Client: The target is thioredoxin from Basidiomycota: MATAQGNDDAEHPVKLYVYDLSRGMARSMSMSLTGRQIDGIWHTSIVAYDREYFFGQGISITYPGASHHGAPIETFDLGSTSIDRETFEGALLPDLRDRFRPQDYNLLSWNCNNFTQEVAQILTGADIPAHIRSLPQDFLSTPFDRLHVQSARC

The starting minibinder is: SERERLIEEFRRRVVELIEEFEERVKSKSGKDIREIIIDFIQEFVKIVKEFREALEKSGALDEEAREVLKQGVGRALFAIWDVSSRY

Modelled complex:
């Protein structure tokens, strides 16, 4: 019979939630409109400790499925961690907040999927699925109009 | 040409839609961000459908017009991603 002295709290499941920011538009329209298949625009979050963690305007913490991103289209088990919520939020998250600041967000180089990859590594040693880290680079490299103001940056 | 006119109209409509989208997000009825995104998607799909139909009717749906469609889709997806990531 296990006691209550910490061993029964040793493992916390860690999941990845995947959201399609295009809400199906990319998949349903891309072949007929563009001649190529685009499966979606992926946002991901880490779900652990009955919390959801993601990067956008800095690091956000919500209850699972409670963000503006809608319902996840897919979830992945990333394994488990012996790091408890208090240690993660109190000791590890402050360092992550310094590297994932609102002004640091960049769709190409420093986005929500970079954050979830780092947290997955920290908590479980796993990678997030490789296809999620892929970006639709060709959309970003071909200008649509010349008046586009790129205010990225600060 | 007819193709060039249709392309110019499409670009204008997409840019205007994106500018309105970004303004609505800034003025935020905060808890309505999801609805603002859904409205944007619906309007963009309508603009794309009208542009493609006009190209087909005029016989102008060629490789260059398809490239413009691709660029417009990419621009709209970028706008959705940018807004969505700001939470």
């Amino acid at each position: 019979m296990a006691t209550a002295q910490g061993n029964d709290d040793a493992e916390h499941p860690v999941k990845l939630y995947v959201y399609d920011l295009s809400r199906g538009m990319a998949r349903s329209m891309s072949m007929s409109l563009t001649g190529r298949q685009i499966d979606g625009i992926w946002h991901t979050s880490i779900v652990a400790y009955d919390r959801e963690y993601f990067f956008g305007q800095g690091i956000s913490i919500t209850y699972p499925g409670a963000s503006h991103h809608g319902a996840p289209i897919e979830t992945f088990d990333l394994g488990s961690t012996s790091i408890d919520r208090e240690t993660f939020e109190g000791a590890l998250l402050p360092d992550l907040r310094d590297r994932f600041r609102p002004q640091d967000y960049n769709l190409l180089s420093w986005n929500c999927n970079n954050f979830t990859q780092e947290v997955a590594q920290i908590l479980t040693g796993a990678d997030i699925p490789a296809h999620i880290r892929s970006l639709p680079q060709d959309f970003l490299s071909t200008p649509f109009d010349r008046l586009h103001v790129q205010s990225a940056r600060c | 040409s007819e193709r060039e006119r249709l392309i110019e109209e499409f670009r204008r409509r997409v840019v205007e839609l994106i500018e309105e989208f970004e303004e609505r997000v800034k003025s935020k009825s905060g808890k309505d961000i999801r609805e603002i995104i859904i409205d944007f998607i619906q309007e963009f799909v309508k603009i794309v459908k009208e542009f493609r139909e006009a190209l087909e009717k005029s016989g102008a749906l060629d490789e260059e017009a398809r490239e413009v469609l691709k660029q417009g889709v990419g621009r709209a997806l970028f706008a959705i991603w940018d807004v969505s990531s700001r939470y």

Consultant: All structures and substitution effects here are computed, not measured.

Client: What does p.Val15Glu + p.Phe44Tyr + p.Ser84Tyr do to the binder?

Consultant: The predicted effect is strongly negative, and no reliable complex emerges. Originally, Val15 touches target Phe144 and Asp145, Phe44 meets target Met25, and Ser84 meets target Leu21. Added charge, polarity or bulk could each disturb these contacts.

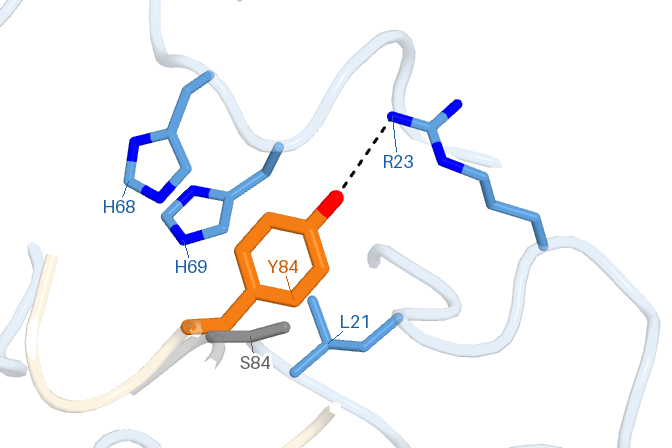
p.Ser84Tyr near target Leu21 and His68, with the old side chain gray, the new orange and target residues blue. Dashes in these pictures mark polar contacts in a single prediction; the text counts only contacts that most of the models share.

Client: And p.Leu69Phe + p.Leu77Tyr?

Consultant: The predicted effect is neutral. In helix 3, position 69 only grazes target Leu33 either way. Tyr77 keeps leucine's contacts with target Met25, Ala26 and Ile41, adding Phe139 and a hydrogen bond to Ser30. A ring apparently fits, but contacts lapse elsewhere and the parent stays.

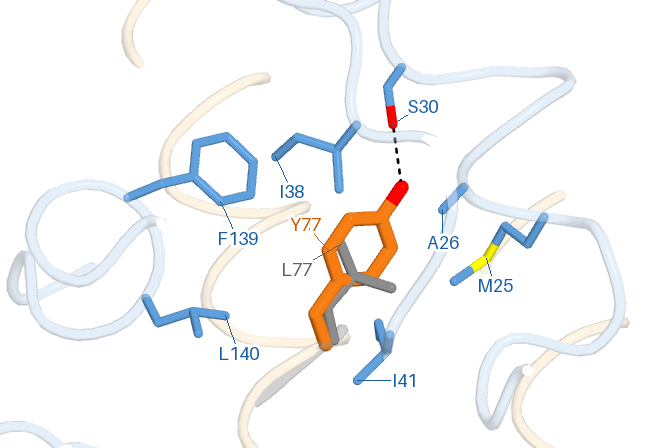
p.Leu77Tyr among target Met25, Ser30 and Phe139.

Client: What about p.Leu77Tyr + p.Phe78Leu + p.Tyr87Leu?

Consultant: Strongly negative, with no dependable pose predicted. Tyr77 was tolerated last round, so suspicion falls on removing the rings that meet target Leu107, from Phe78, and His68, from Tyr87.

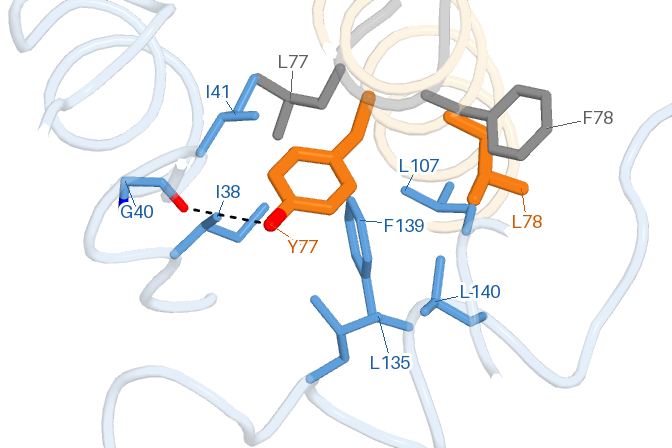
p.Leu77Tyr + p.Phe78Leu near target Ile41, Leu107 and Phe139.

Client: Next is p.Arg34Glu + p.Arg75Asn + p.Arg86Tyr.

Consultant: This round is predicted to be neutral, so the parent stands. Glu34 replaces repulsion from target Arg23 with a salt bridge. Asn75 trades target His148 for Pro143 and a hydrogen bond to the Phe144 backbone. Tyr86 keeps its backbone bond to target Gln57. Attractive new polar contacts need not improve a design.

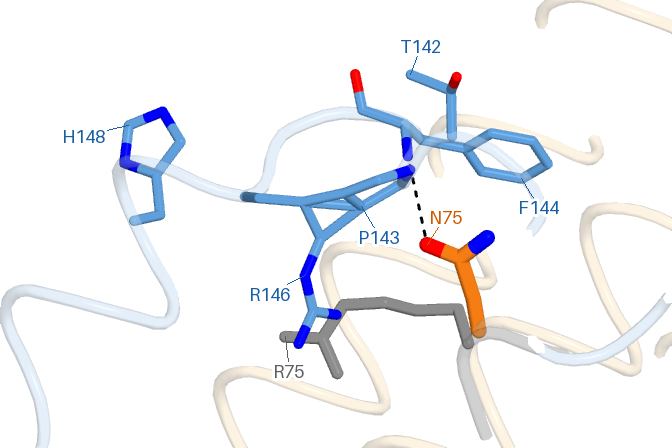
p.Arg75Asn beside target Pro143, Phe144 and His148.

Client: How does p.Val73Leu + p.Ser85Ala fare?

Consultant: Its predicted effect is positive, making this the new parent. Val73 touched target Thr34, whereas the longer leucine reaches Ser30, Leu33 and Phe139, plausibly filling a largely hydrophobic patch. Ala85 keeps serine's contact with target Tyr105 and generally favors helices. Either could contribute.

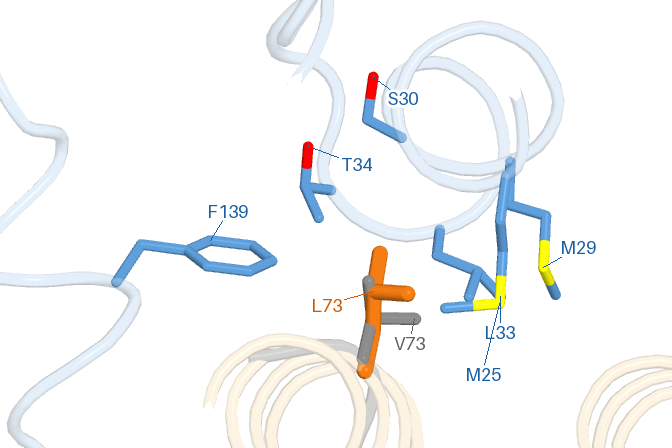
p.Val73Leu among target Ser30, Leu33 and Phe139.

Client: And p.Ile41Tyr alone?

Consultant: The prediction is sharply negative, with no credible pose. Binder Ile41, in helix 2, rests against target Ser22, Arg23 and Met25. That spot probably cannot accommodate a large ring with a hydroxyl.

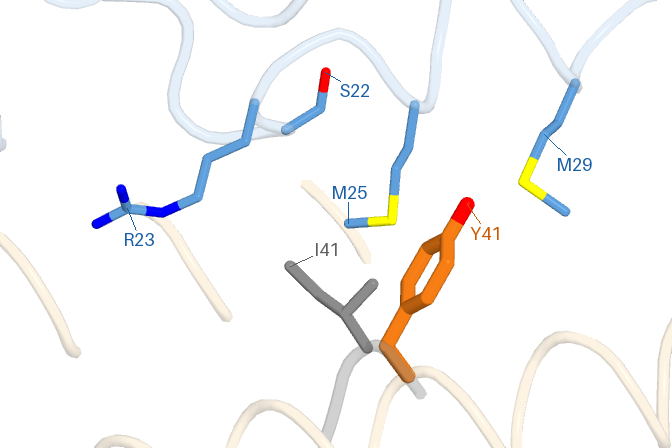
p.Ile41Tyr against target Ser22, Arg23 and Met25.

Client: What comes of p.Glu4Ile + p.Gly72Leu?

Consultant: A neutral predicted effect, and neither is kept. Position 4 has no consistent target contact before or after, and Leu72 loses glycine's glancing touch on target Phe144. Neither appears to offer the interface much.

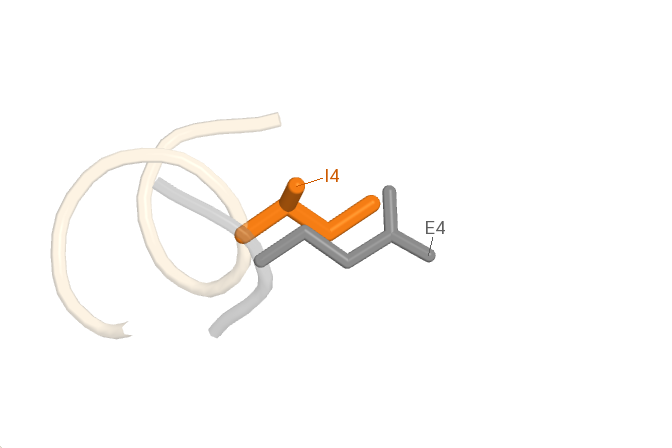
p.Glu4Ile, with the old binder overlaid on the new pose and no target residue close enough to draw.

Client: Then p.Ser1His + p.Leu69Tyr + p.Leu73Asn?

Consultant: The predicted effect is heavily negative, leaving no trustworthy pose. Ser1 had no lasting contact, but Leu69 and Leu73 both met target Leu33. Polar asparagine seems especially ill suited to the hydrophobic surroundings of 73, though Tyr69 may share responsibility.

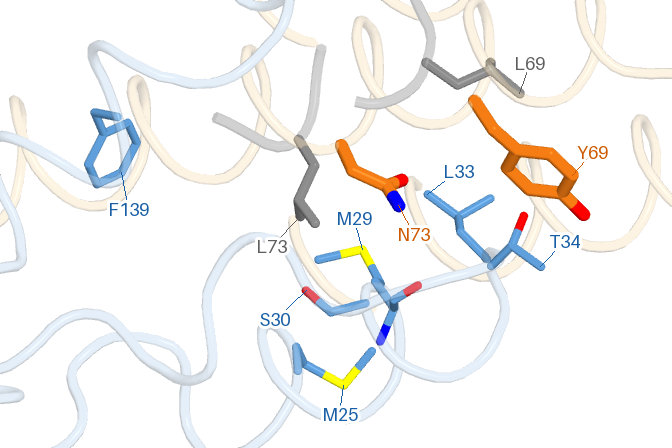
p.Leu73Asn + p.Leu69Tyr near target Met29, Leu33 and Phe139.

Client: What about p.Arg11Glu + p.Lys70Ala + p.Tyr87Phe?

Consultant: Here the predicted effect is positive, and all three enter the parent. Glu11, in helix 1, gives up arginine's contact with target Phe144, while Ala70 still touches target Thr34. Phe87 keeps the backbone bond to target His68 and now packs against it too. The binder shifts, bringing Leu73 to target Met25 and Trp81 to target Leu108. That repacking may explain the gain, but no single substitution can be credited.

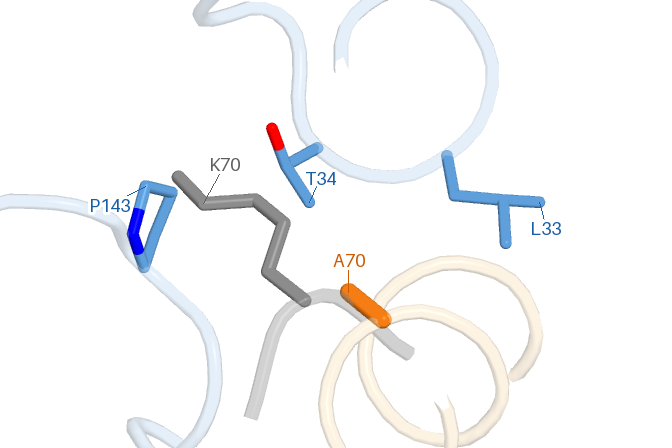
p.Lys70Ala beside target Leu33, Thr34 and Pro143.

Client: And p.Ile37Val + p.Ile38Tyr + p.Leu73Ile?

Consultant: Strongly negative, according to the prediction. Val37 loses target Arg23, although Tyr38 now leans on it. Ile73 retains target Met29 and Leu33 but loses Met25, Ser30 and Phe144. Branching near the backbone may deny it leucine's reach, as with the original valine.

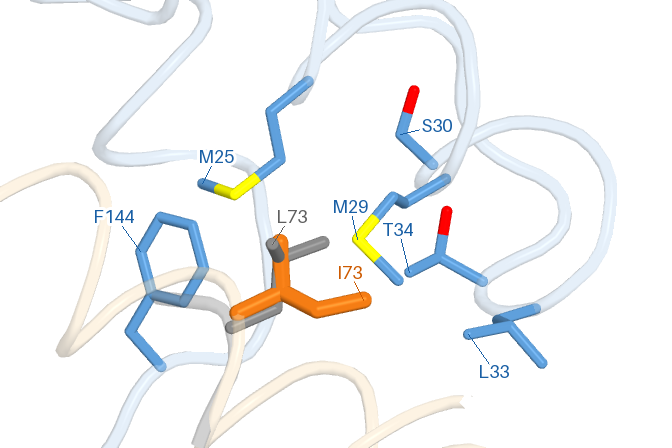
p.Leu73Ile among target Met25, Met29, Leu33 and Phe144.

Client: How about p.Phe44Leu + p.Gly74Lys + p.Ile80Val?

Consultant: The predicted effect is neutral, leaving the parent unchanged. Leu44 loosens phenylalanine's contact with target Met25, Lys74 reaches target Ile38, and Val80 still meets target Leu21. The binder shifts, and gains may offset losses.

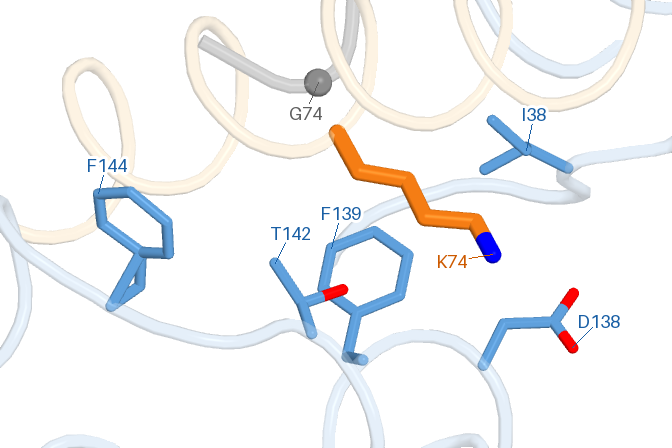
p.Gly74Lys near target Ile38, Phe139 and Phe144.

Client: Next, p.Ile37Gln + p.Leu77Thr?

Consultant: The predicted effect is severely negative, without a convincing pose. Ile37 lay against target Arg23, and Leu77 against target Met25, Ala26, Ile41, Phe139 and Phe144. Small, polar threonine probably underfills that hydrophobic site, though Gln37 may also hurt.

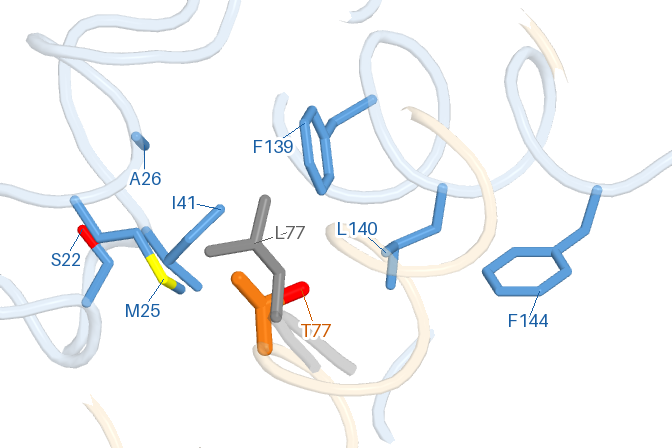
p.Leu77Thr among target Met25, Ile41, Phe139 and Phe144.

Client: What does p.Phe87Trp do?

Consultant: Its predicted effect is neutral, so phenylalanine stays. Both residues, at the binder's tail, pack against target His68 and bond to it through their backbone. The larger ring finds nothing extra.

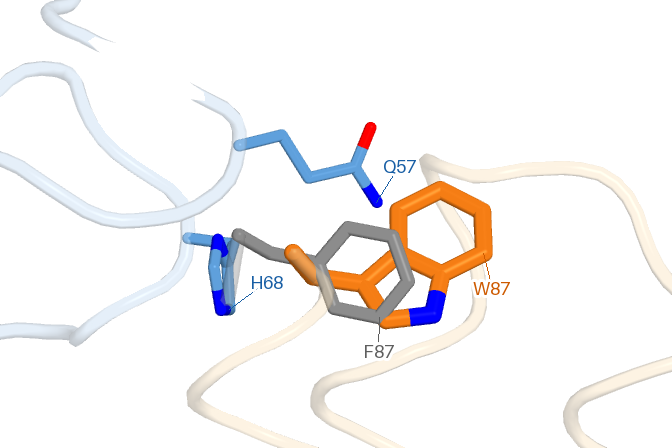
p.Phe87Trp beside target Gln57 and His68.

Client: And p.Arg34Gln?

Consultant: The predicted effect is positive, giving a new parent. Arg34 packed against target His68 and hydrogen-bonded to its backbone, whereas Gln34 only brushes Arg23, His68 and Gly70. Those weaker contacts do not explain the gain. Removing positive charge near target Arg23 might, although glutamate brought no net benefit alongside other substitutions earlier.

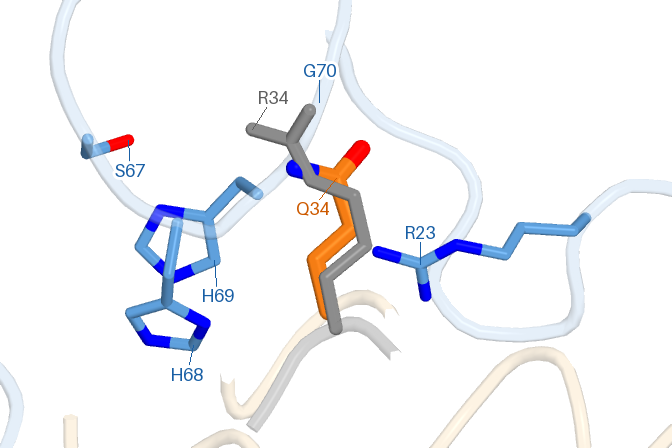
p.Arg34Gln near target Arg23, His68 and Gly70.

Client: What about p.Ile38Asp + p.Asp82Lys?

Consultant: Neutral in the prediction, and not carried forward. Both positions had only marginal contact. Asp38 now forms a salt bridge with target Arg23, and Lys82 lies against target Leu107, but some hydrophobic contacts elsewhere lapse. Again, pairing with Arg23 brings no net gain.

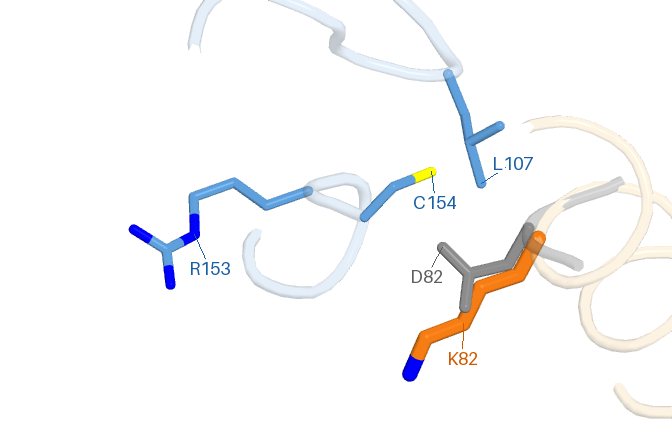
p.Asp82Lys near target Leu107, Arg153 and Cys154.

Client: And p.Ile37Val + p.Phe44Val + p.Trp81His?

Consultant: The predicted effect is negative, and the pose shifts. Val37 loses target Arg23, and Val44 loses target Met25 and Met29. His81 hydrogen-bonds to target Tyr105 and the Trp42 backbone but gives up tryptophan's contacts with Leu108, Leu135 and Phe139. The new bonds seemingly cannot repay the combined loss of packing.

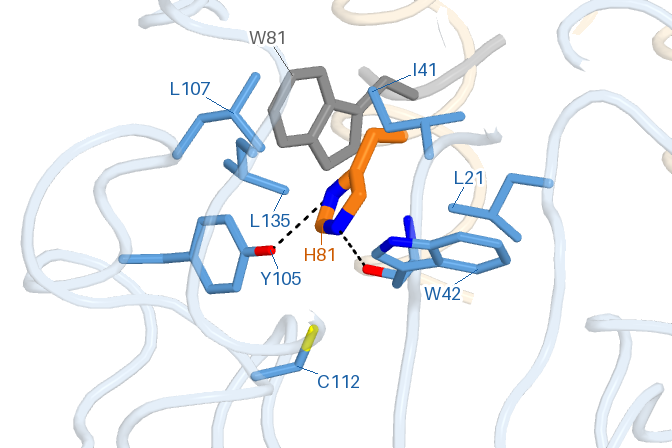
p.Trp81His among target Trp42, Tyr105, Leu107 and Leu135.

Client: What happens with p.Phe44Glu + p.Leu77Val?

Consultant: A strongly negative predicted effect, with no reliable complex. Glutamate would put charge where Phe44 covered target Met25 and Met29, while valine shortens the side chain central to the neighboring hydrophobic site. Either could be damaging.

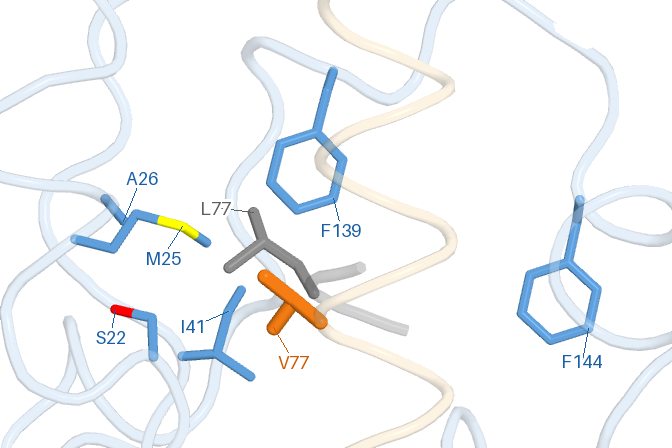
p.Leu77Val among target Met25, Ala26, Phe139 and Phe144.

Client: Which design is best overall?

Consultant: The parent from round 14, predicted to be far better than the start, with a confidently modelled interface. It carries p.Arg11Glu + p.Arg34Gln + p.Lys70Ala + p.Val73Leu + p.Ser85Ala + p.Tyr87Phe: SERERLIEEFERRVVELIEEFEERVKSKSGKDIQEIIIDFIQEFVKIVKEFREALEKSGALDEEAREVLAQGLGRALFAIWDVSARF

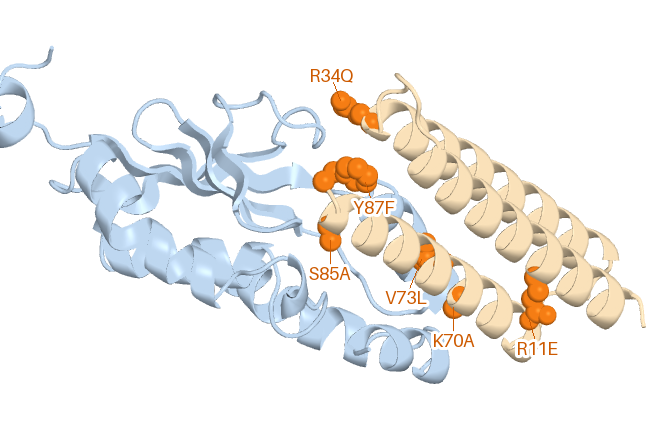
The final complex, with the target pale blue, the binder pale orange and changed side chains as orange spheres.

Client: So what does this target want from a binder?

Consultant: The predictions favor hydrophobic packing from helices 2 and 3. Leu73 and Leu77 cover the target surface around Met25, Leu33, Phe139 and Phe144, with tyrosine tolerated at 77 in an early parent. Trp81 supplies a broad ring against target Leu107, Leu108 and Leu135, with Phe78 alongside. Ile37, Ile41 and Phe44 line target Arg23, Met25 and Met29, though leucine can serve at 44. At the edges, they favor uncharged glutamine over arginine at 34 and an aromatic residue at 87 against target His68.

They disfavor tyrosine at 41 and, judging from combined substitutions, shorter side chains at 37, valine or glutamate at 44, small or polar replacements at 73 and 77, and histidine at 81. Avoid trading hydrophobic coverage for hydrogen bonds or salt bridges.